# Mutating a minibinder against co-chaperonin GroES

The target is co-chaperonin GroES: MSLRPLHDRVIVKRIESETTTASGIVIPDNAAEKPDQGVVLAVGPGKKNDKGELSVLSVKVGDRVLFGKYSGQTVKVNGDELLVMKEDDLFAVVEK

The starting binder is: SKAELERRAEELIAEARRRGFAENPRISALMMAYRIGRKHGLMTEGNLRQVIAFLEEAIRELSQ

Structure prediction before any mutation:
């Protein structure tokens, strides 16, 4: 089975996430509220605007992204769990 | 043309490994994206071009 993301969809592989905030402070509550992290495996071609021009996605293949724990749909492909997400489901790209 | 892009991506990955860049976070993420993406048929020409461009950029930056 193979996947090709459509429109503004992205395929993400979930990875282990760090629990640090942007300021470096560890949140003392349980891990259930922490965002997940993943690597973008594939990006869709984007959405066409009213002129038929593609609106390119803000994320690129290879980006590390943060997203909500229950965002997107999990798909099991050839023994790997992948996430099919919308661009809007992503919170941020991790810089370094 | 897709086969050419795949060959180029693999060449860059091999170069990054030979030069010891495989542990760099950007290189590691791009290698994962290529490996898993190719395994599952996710590598369109457009996505392959992005992988290649970013590998070239990352290798260039690490080589300075």

The structures and binding effects described here, however plausible, are predictions rather than measurements.

## L42F

All told, the L42F variant is predicted to bind about as well as the starting design, which remains the running best. In the binder's loop, L42 rests against target L3, I11, L41 and A42. Phenylalanine keeps these partners and reaches target L82, but binder H40 loses that same residue, so the larger ring may simply trade one contact for another.

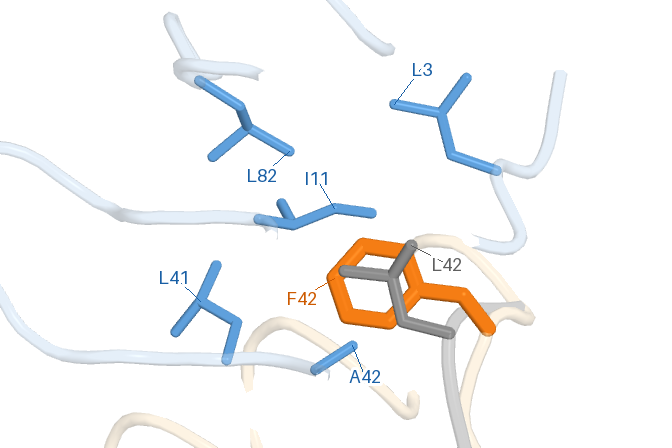
L42F, with the old side chain in gray, the new one in orange and target L3, I11, L41, A42 and L82 in blue. Throughout, dashed lines are the polar contacts of just the one model drawn; only those that persist from model to model count as bonds in the text.

## N47Y

For this binder, N47Y is expected to hinder binding, and it is dropped. N47, on the binder's helix 3, lies against target V61. The tyrosine variant cannot be placed reliably, so a poor fit for the rigid ring is only a guess.

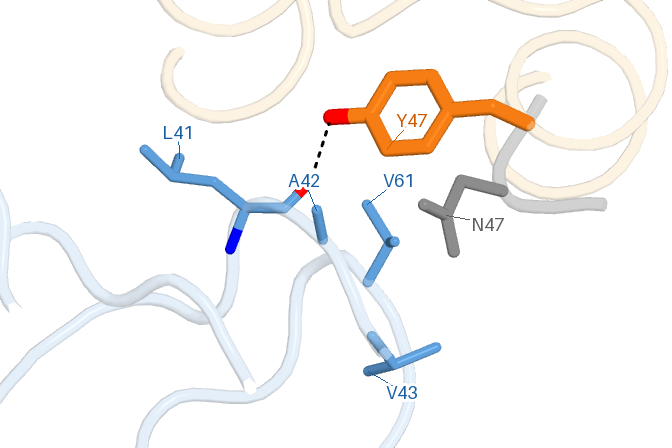
N47Y with target L41, A42, V43 and V61.

## M32L

M32L probably makes a better binder, according to the prediction, and becomes the running best. On the binder's helix 2, methionine touches target K13, I15 and V39. Leucine keeps K13 and V39 but gives up I15, while binder I36 loses target K13. These losses do not explain the gain, though a shorter, less flexible side chain may be easier to hold in place.

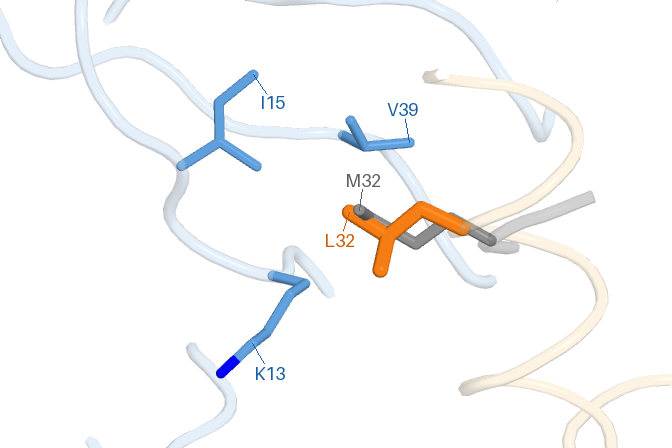
M32L beside target K13, I15 and V39.

## H40K

Here's the takeaway for H40K: predicted binding deteriorates sharply, so histidine stays. From the binder's helix 2, H40 sits against target V77, D80 and L82 and hydrogen-bonds to D80. Lysine might seem a natural partner for that aspartate, but the variant has no dependable modelled position. Hydrogen-bond geometry may matter more here than positive charge.

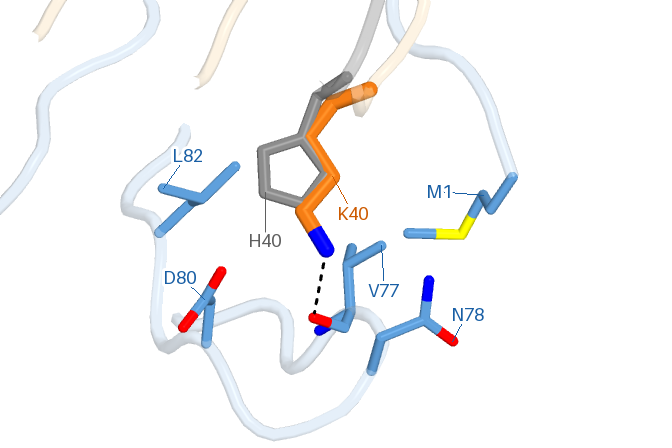
H40K with target V77, N78, D80 and L82.

## L42F with L32 in place

All told, the L42F variant is now predicted to bind more weakly than the running best, and is set aside. Binder L42 here contacts target L41 and A42. Phenylalanine adds L3, I11 and L82, and binder H40 again loses target L82. Wider contact is no guarantee of improvement, and a neutral mutation can become costly in another background.

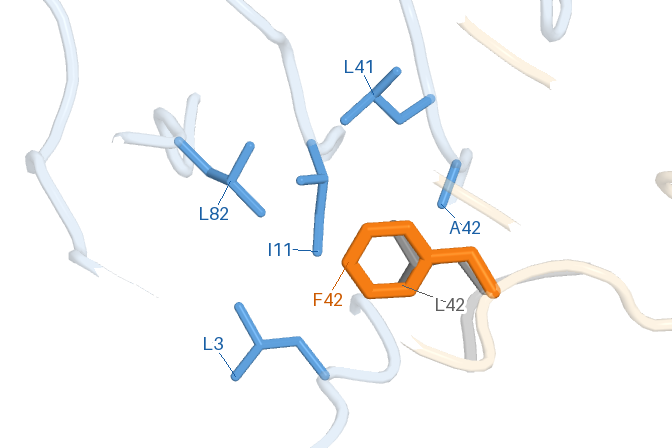
L42F among target L3, I11, L41, A42 and L82.

## L32Y

For this binder, L32Y greatly hinders modelled binding, and leucine is retained. Tyrosine meets the same target residues, K13 and V39. Elsewhere, binder H40 gains a hydrogen bond to the backbone of target V77, but binder A29 loses target V39 and R64, and binder K39 loses its hydrogen bond to target N78. The bulky ring may be unsettling the way helix 2 lies.

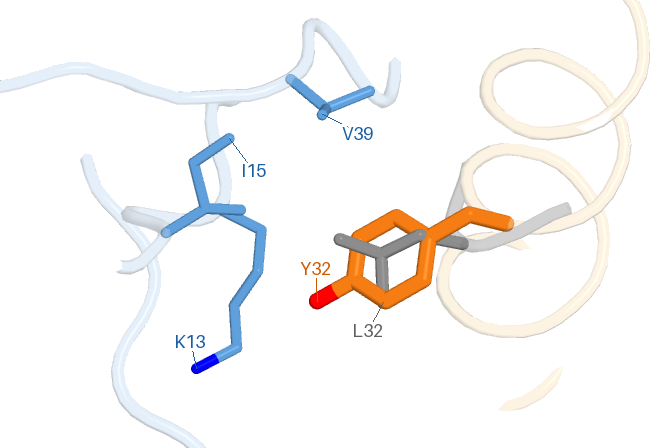
L32Y beside target K13, I15 and V39.

## A29M and M43S

A29M with M43S probably makes a much worse binder, by the computed result, and neither is kept. On the binder's helix 2, methionine touches target V39 and R64, as alanine does. In its loop, M43 only grazes target L41 and V61, and serine makes no lasting contact. Binder K39 also loses its hydrogen bond to target N78. Either mutation could be responsible.

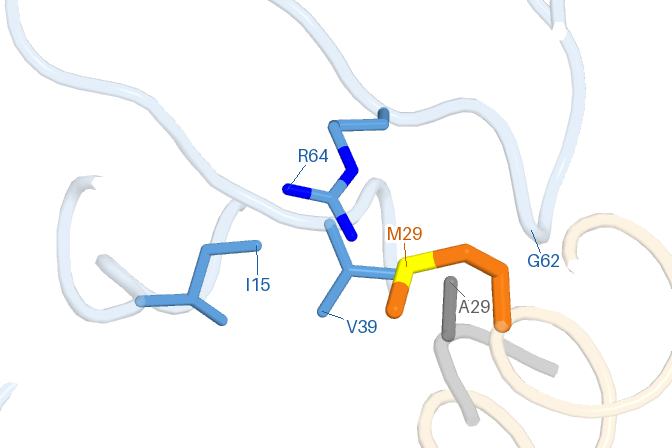
A29M with target I15, V39, G62 and R64.

## A29L

The takeaway for A29L is that predicted binding deteriorates, so alanine remains. Leucine keeps target R64 but loses V39, and binder Q50 parts from target K60. New contacts elsewhere, including binder P25 with target K96, do not compensate. A small side chain at 29 probably lets the helix sit close to V39.

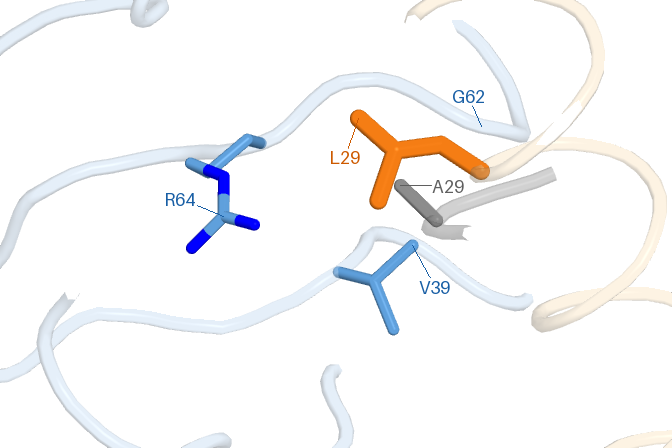
A29L near target V39, G62 and R64.

## H40N and V51A

All told, the variant with H40N and V51A is predicted to bind more strongly, and both mutations join M32L in the running best. Asparagine gives up target L82 but still touches V77, and it hydrogen-bonds to N78 as well as D80. Its compact amide can both donate and accept hydrogen bonds, which may suit this polar patch.

On the binder's helix 3, valine and alanine at 51 each only brush target V61. Binder A33 meanwhile gains target V39 and L41. Because the mutations arrive together, neither can take the credit alone.

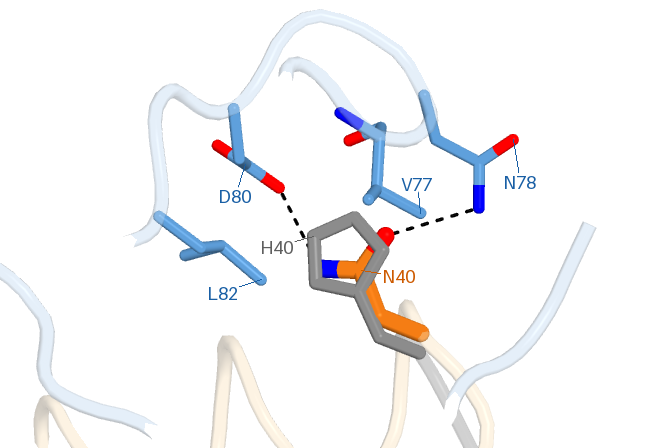
H40N with target V77, N78, D80 and L82.

## F54K

For this binder, F54K is neutral in predicted binding, and the running best is unchanged. F54, on helix 3, lies against target G62. Lysine instead touches target K60 and forms a salt bridge with D63. Exposed salt bridges often yield little because water already stabilizes both charges, which may be the case here.

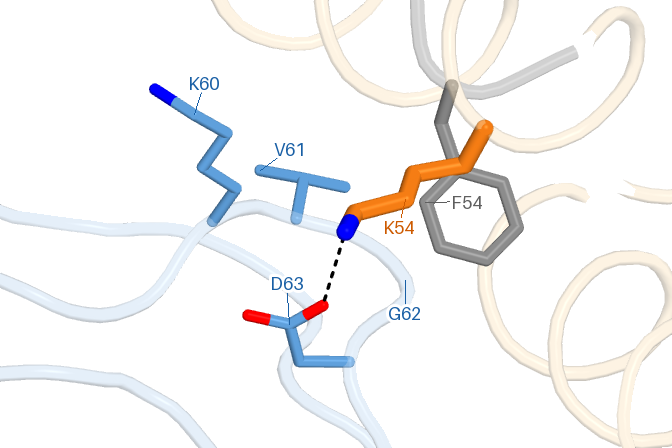
F54K beside target K60, V61, G62 and D63.

## K39M and A51F

K39M with A51F is computed to give what is probably a far worse binder, and both are discarded. K39, on the binder's helix 2, forms a salt bridge with target D80 and a hydrogen bond to the backbone of N78. Uncharged methionine has only a hydrogen bond from its own backbone to N78, while binder F51 settles against target V61. The lost charge pair is a plausible cause, although the added bulk at 51 may contribute.

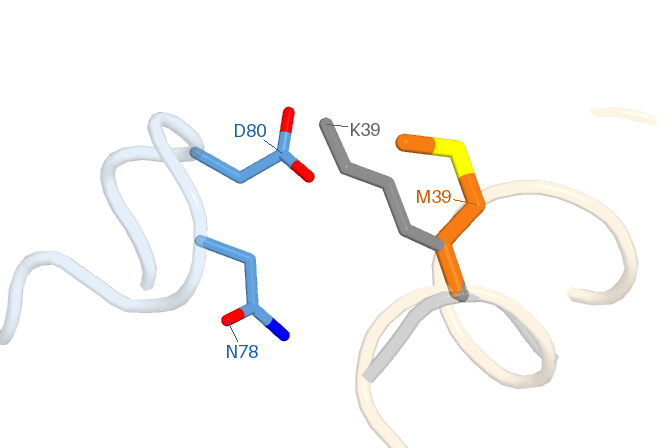
K39M with target N78 and D80.

## F54A

Here's the takeaway for F54A: predicted binding holds steady, and the running best keeps phenylalanine. Alanine loses touch with target G62, while binder L30 picks that residue up, as it also does with F54K. Together, these variants suggest that the ring at 54 is dispensable.

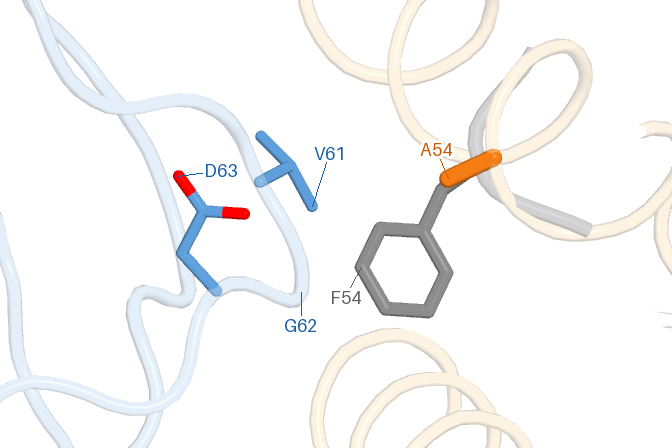
F54A near target V61, G62 and D63.

## N47M

All told, the N47M variant is expected to bind more strongly, and it becomes the running best. Asparagine touches target A42 and V61 and hydrogen-bonds to the backbone of V43. Methionine exchanges that bond for nonpolar contact with V43 and keeps the other partners. A flexible, greasy chain may follow this hydrophobic surface in a way that the rigid tyrosine tried earlier cannot.

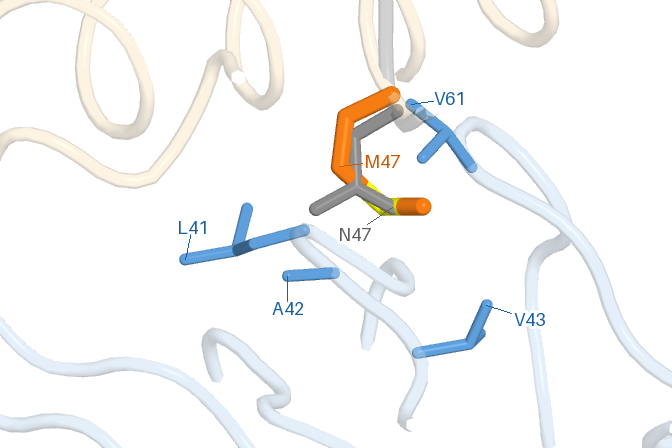
N47M among target L41, A42, V43 and V61.

## K39N and Q50I

For this binder, K39N with Q50I severely hinders predicted binding, and neither is carried forward. In the running best, K39 engages target N78 and D80, while Q50 on helix 3 lies along target K60 and V61 and hydrogen-bonds to the V61 backbone. Asparagine lacks the charge, and isoleucine's side chain cannot hydrogen-bond. Either loss could matter, but the variant's placement is too uncertain to show its contacts.

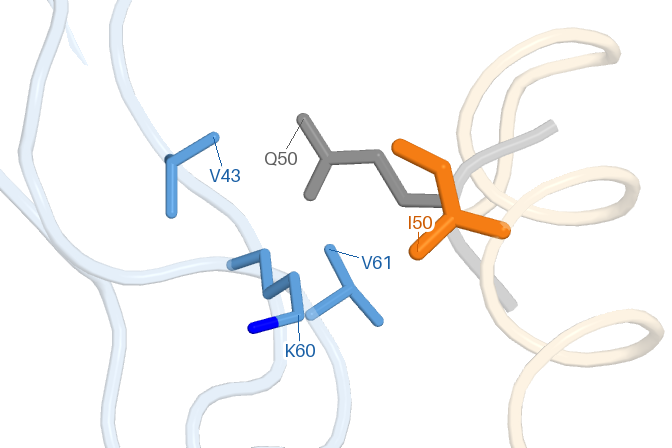
Q50I with target V43, K60 and V61.

## P25R

P25R is modelled as probably a worse binder, so proline stays. On the binder's helix 2, P25 only skims target R64 and K96. Arginine makes a salt bridge with target E18 but also presses against the positively charged R64. That repulsion may outweigh the new pairing, and binder A33, L42 and Q50 lose some packing as well.

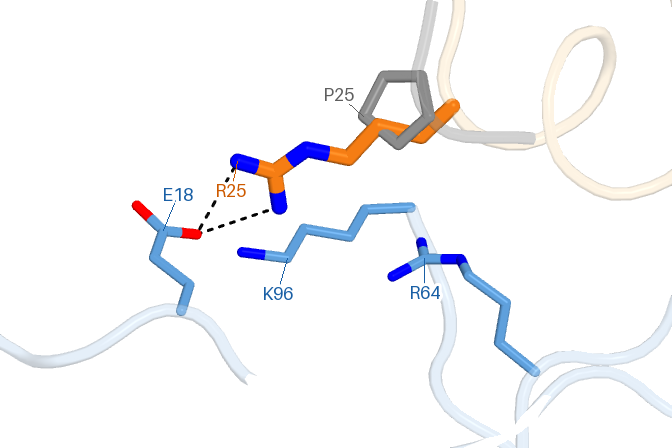
P25R near target E18, R64 and K96.

## I36W and Q50W

The takeaway for I36W with Q50W is that computed binding deteriorates greatly, and the pair is rejected. I36, on the binder's helix 2, contacts target L41 and D80, while binder Q50 holds the backbone of target V61. No trustworthy arrangement emerges for the tryptophan variant. Crowding at either site is possible, as is loss of the glutamine's hydrogen bond.

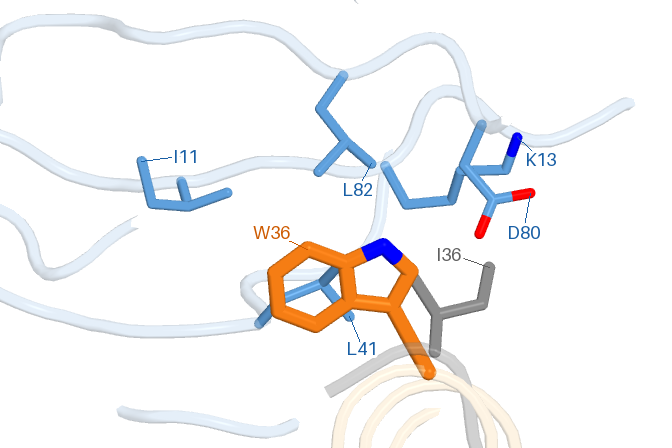
I36W with target I11, K13, L41, D80 and L82.

## A29D and N40H

All told, the variant with A29D and N40H is predicted to bind far more weakly, and the running best stands. Binder D29 keeps target V39 and gains a salt bridge with R64. Histidine at 40 still hydrogen-bonds to target D80 but no longer to N78, and neighbouring binder K39 loses its packing against both. The cost could come from that looser polar patch, from placing a charge beside the nonpolar V39, or from both.

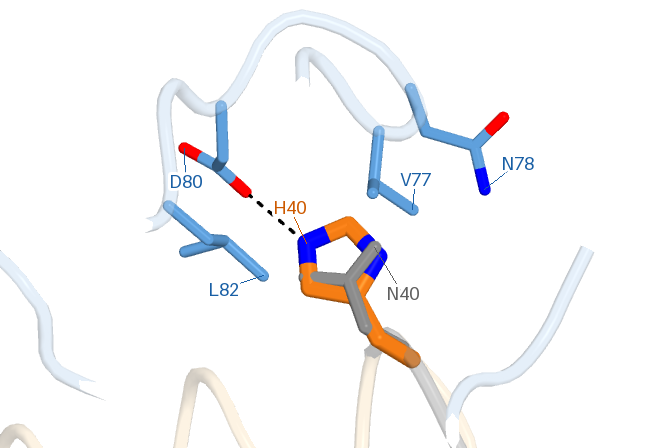
N40H beside target V77, N78, D80 and L82.

## A33Q and G41N

For this binder, A33Q with G41N is expected to hinder binding severely, and neither is adopted. A33, on the binder's helix 2, rests on target V39, and G41 in its loop lightly touches target S2 and L3. The variant's binding position is unresolved, so contacts offer no explanation. Glutamine may lack room, or the loop may need glycine's flexibility.

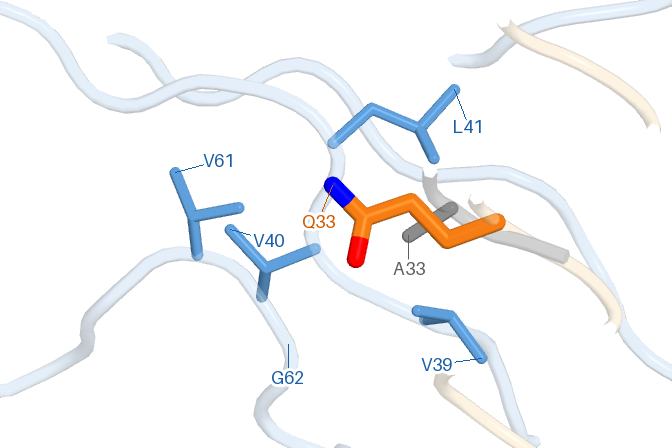
A33Q with target V39, V40, L41, V61 and G62.

## The final design

The overall best carries M32L, H40N, V51A and N47M: SKAELERRAEELIAEARRRGFAENPRISALMLAYRIGRKNGLMTEGMLRQAIAFLEEAIRELSQ

It is predicted to bind far better than the starting design, and its interface is modelled with confidence.

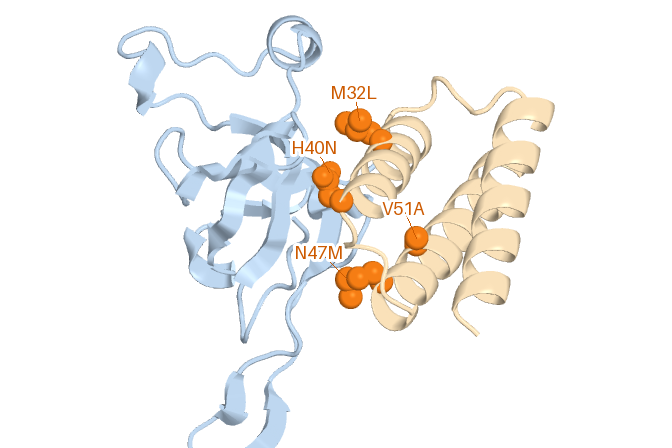
The final complex, with the target in pale blue, the binder in pale orange and the side chains that differ from the start as orange spheres.

## What GroES wants from a binder

The predictions favor well-fitted nonpolar side chains over the target's hydrophobic strands. Leucine at binder position 42 covers target L3, I11 and L41, isoleucine at 36 also meets L41, and flexible methionine at 47 spans target A42, V43 and V61. Binder L30 adds contact with V61, while small alanines at 29 and 33 sit against target V39. At binder position 32, leucine is favored over methionine and especially tyrosine, although it is not among the final design's main contacts.

At target N78 and D80, the predictions favor specific polar partners: lysine at binder position 39 for a salt bridge and a hydrogen bond to the target backbone, and asparagine at 40 for hydrogen bonds to both residues. Glutamine at binder position 50 bonds to the backbone of target V61. Support for these choices comes largely from paired mutations, so their separate contributions are uncertain. Binder position 54 is tolerant, accepting lysine or alanine with little predicted change.

The predictions argue against aromatic rings at binder positions 32 and 47, larger side chains at 29, lysine at 40, and arginine at 25 beside target R64. Phenylalanine at 42 is neutral at best. An added contact or salt bridge is not enough by itself, so weigh each mutation by what it does to the rest of the modelled interface.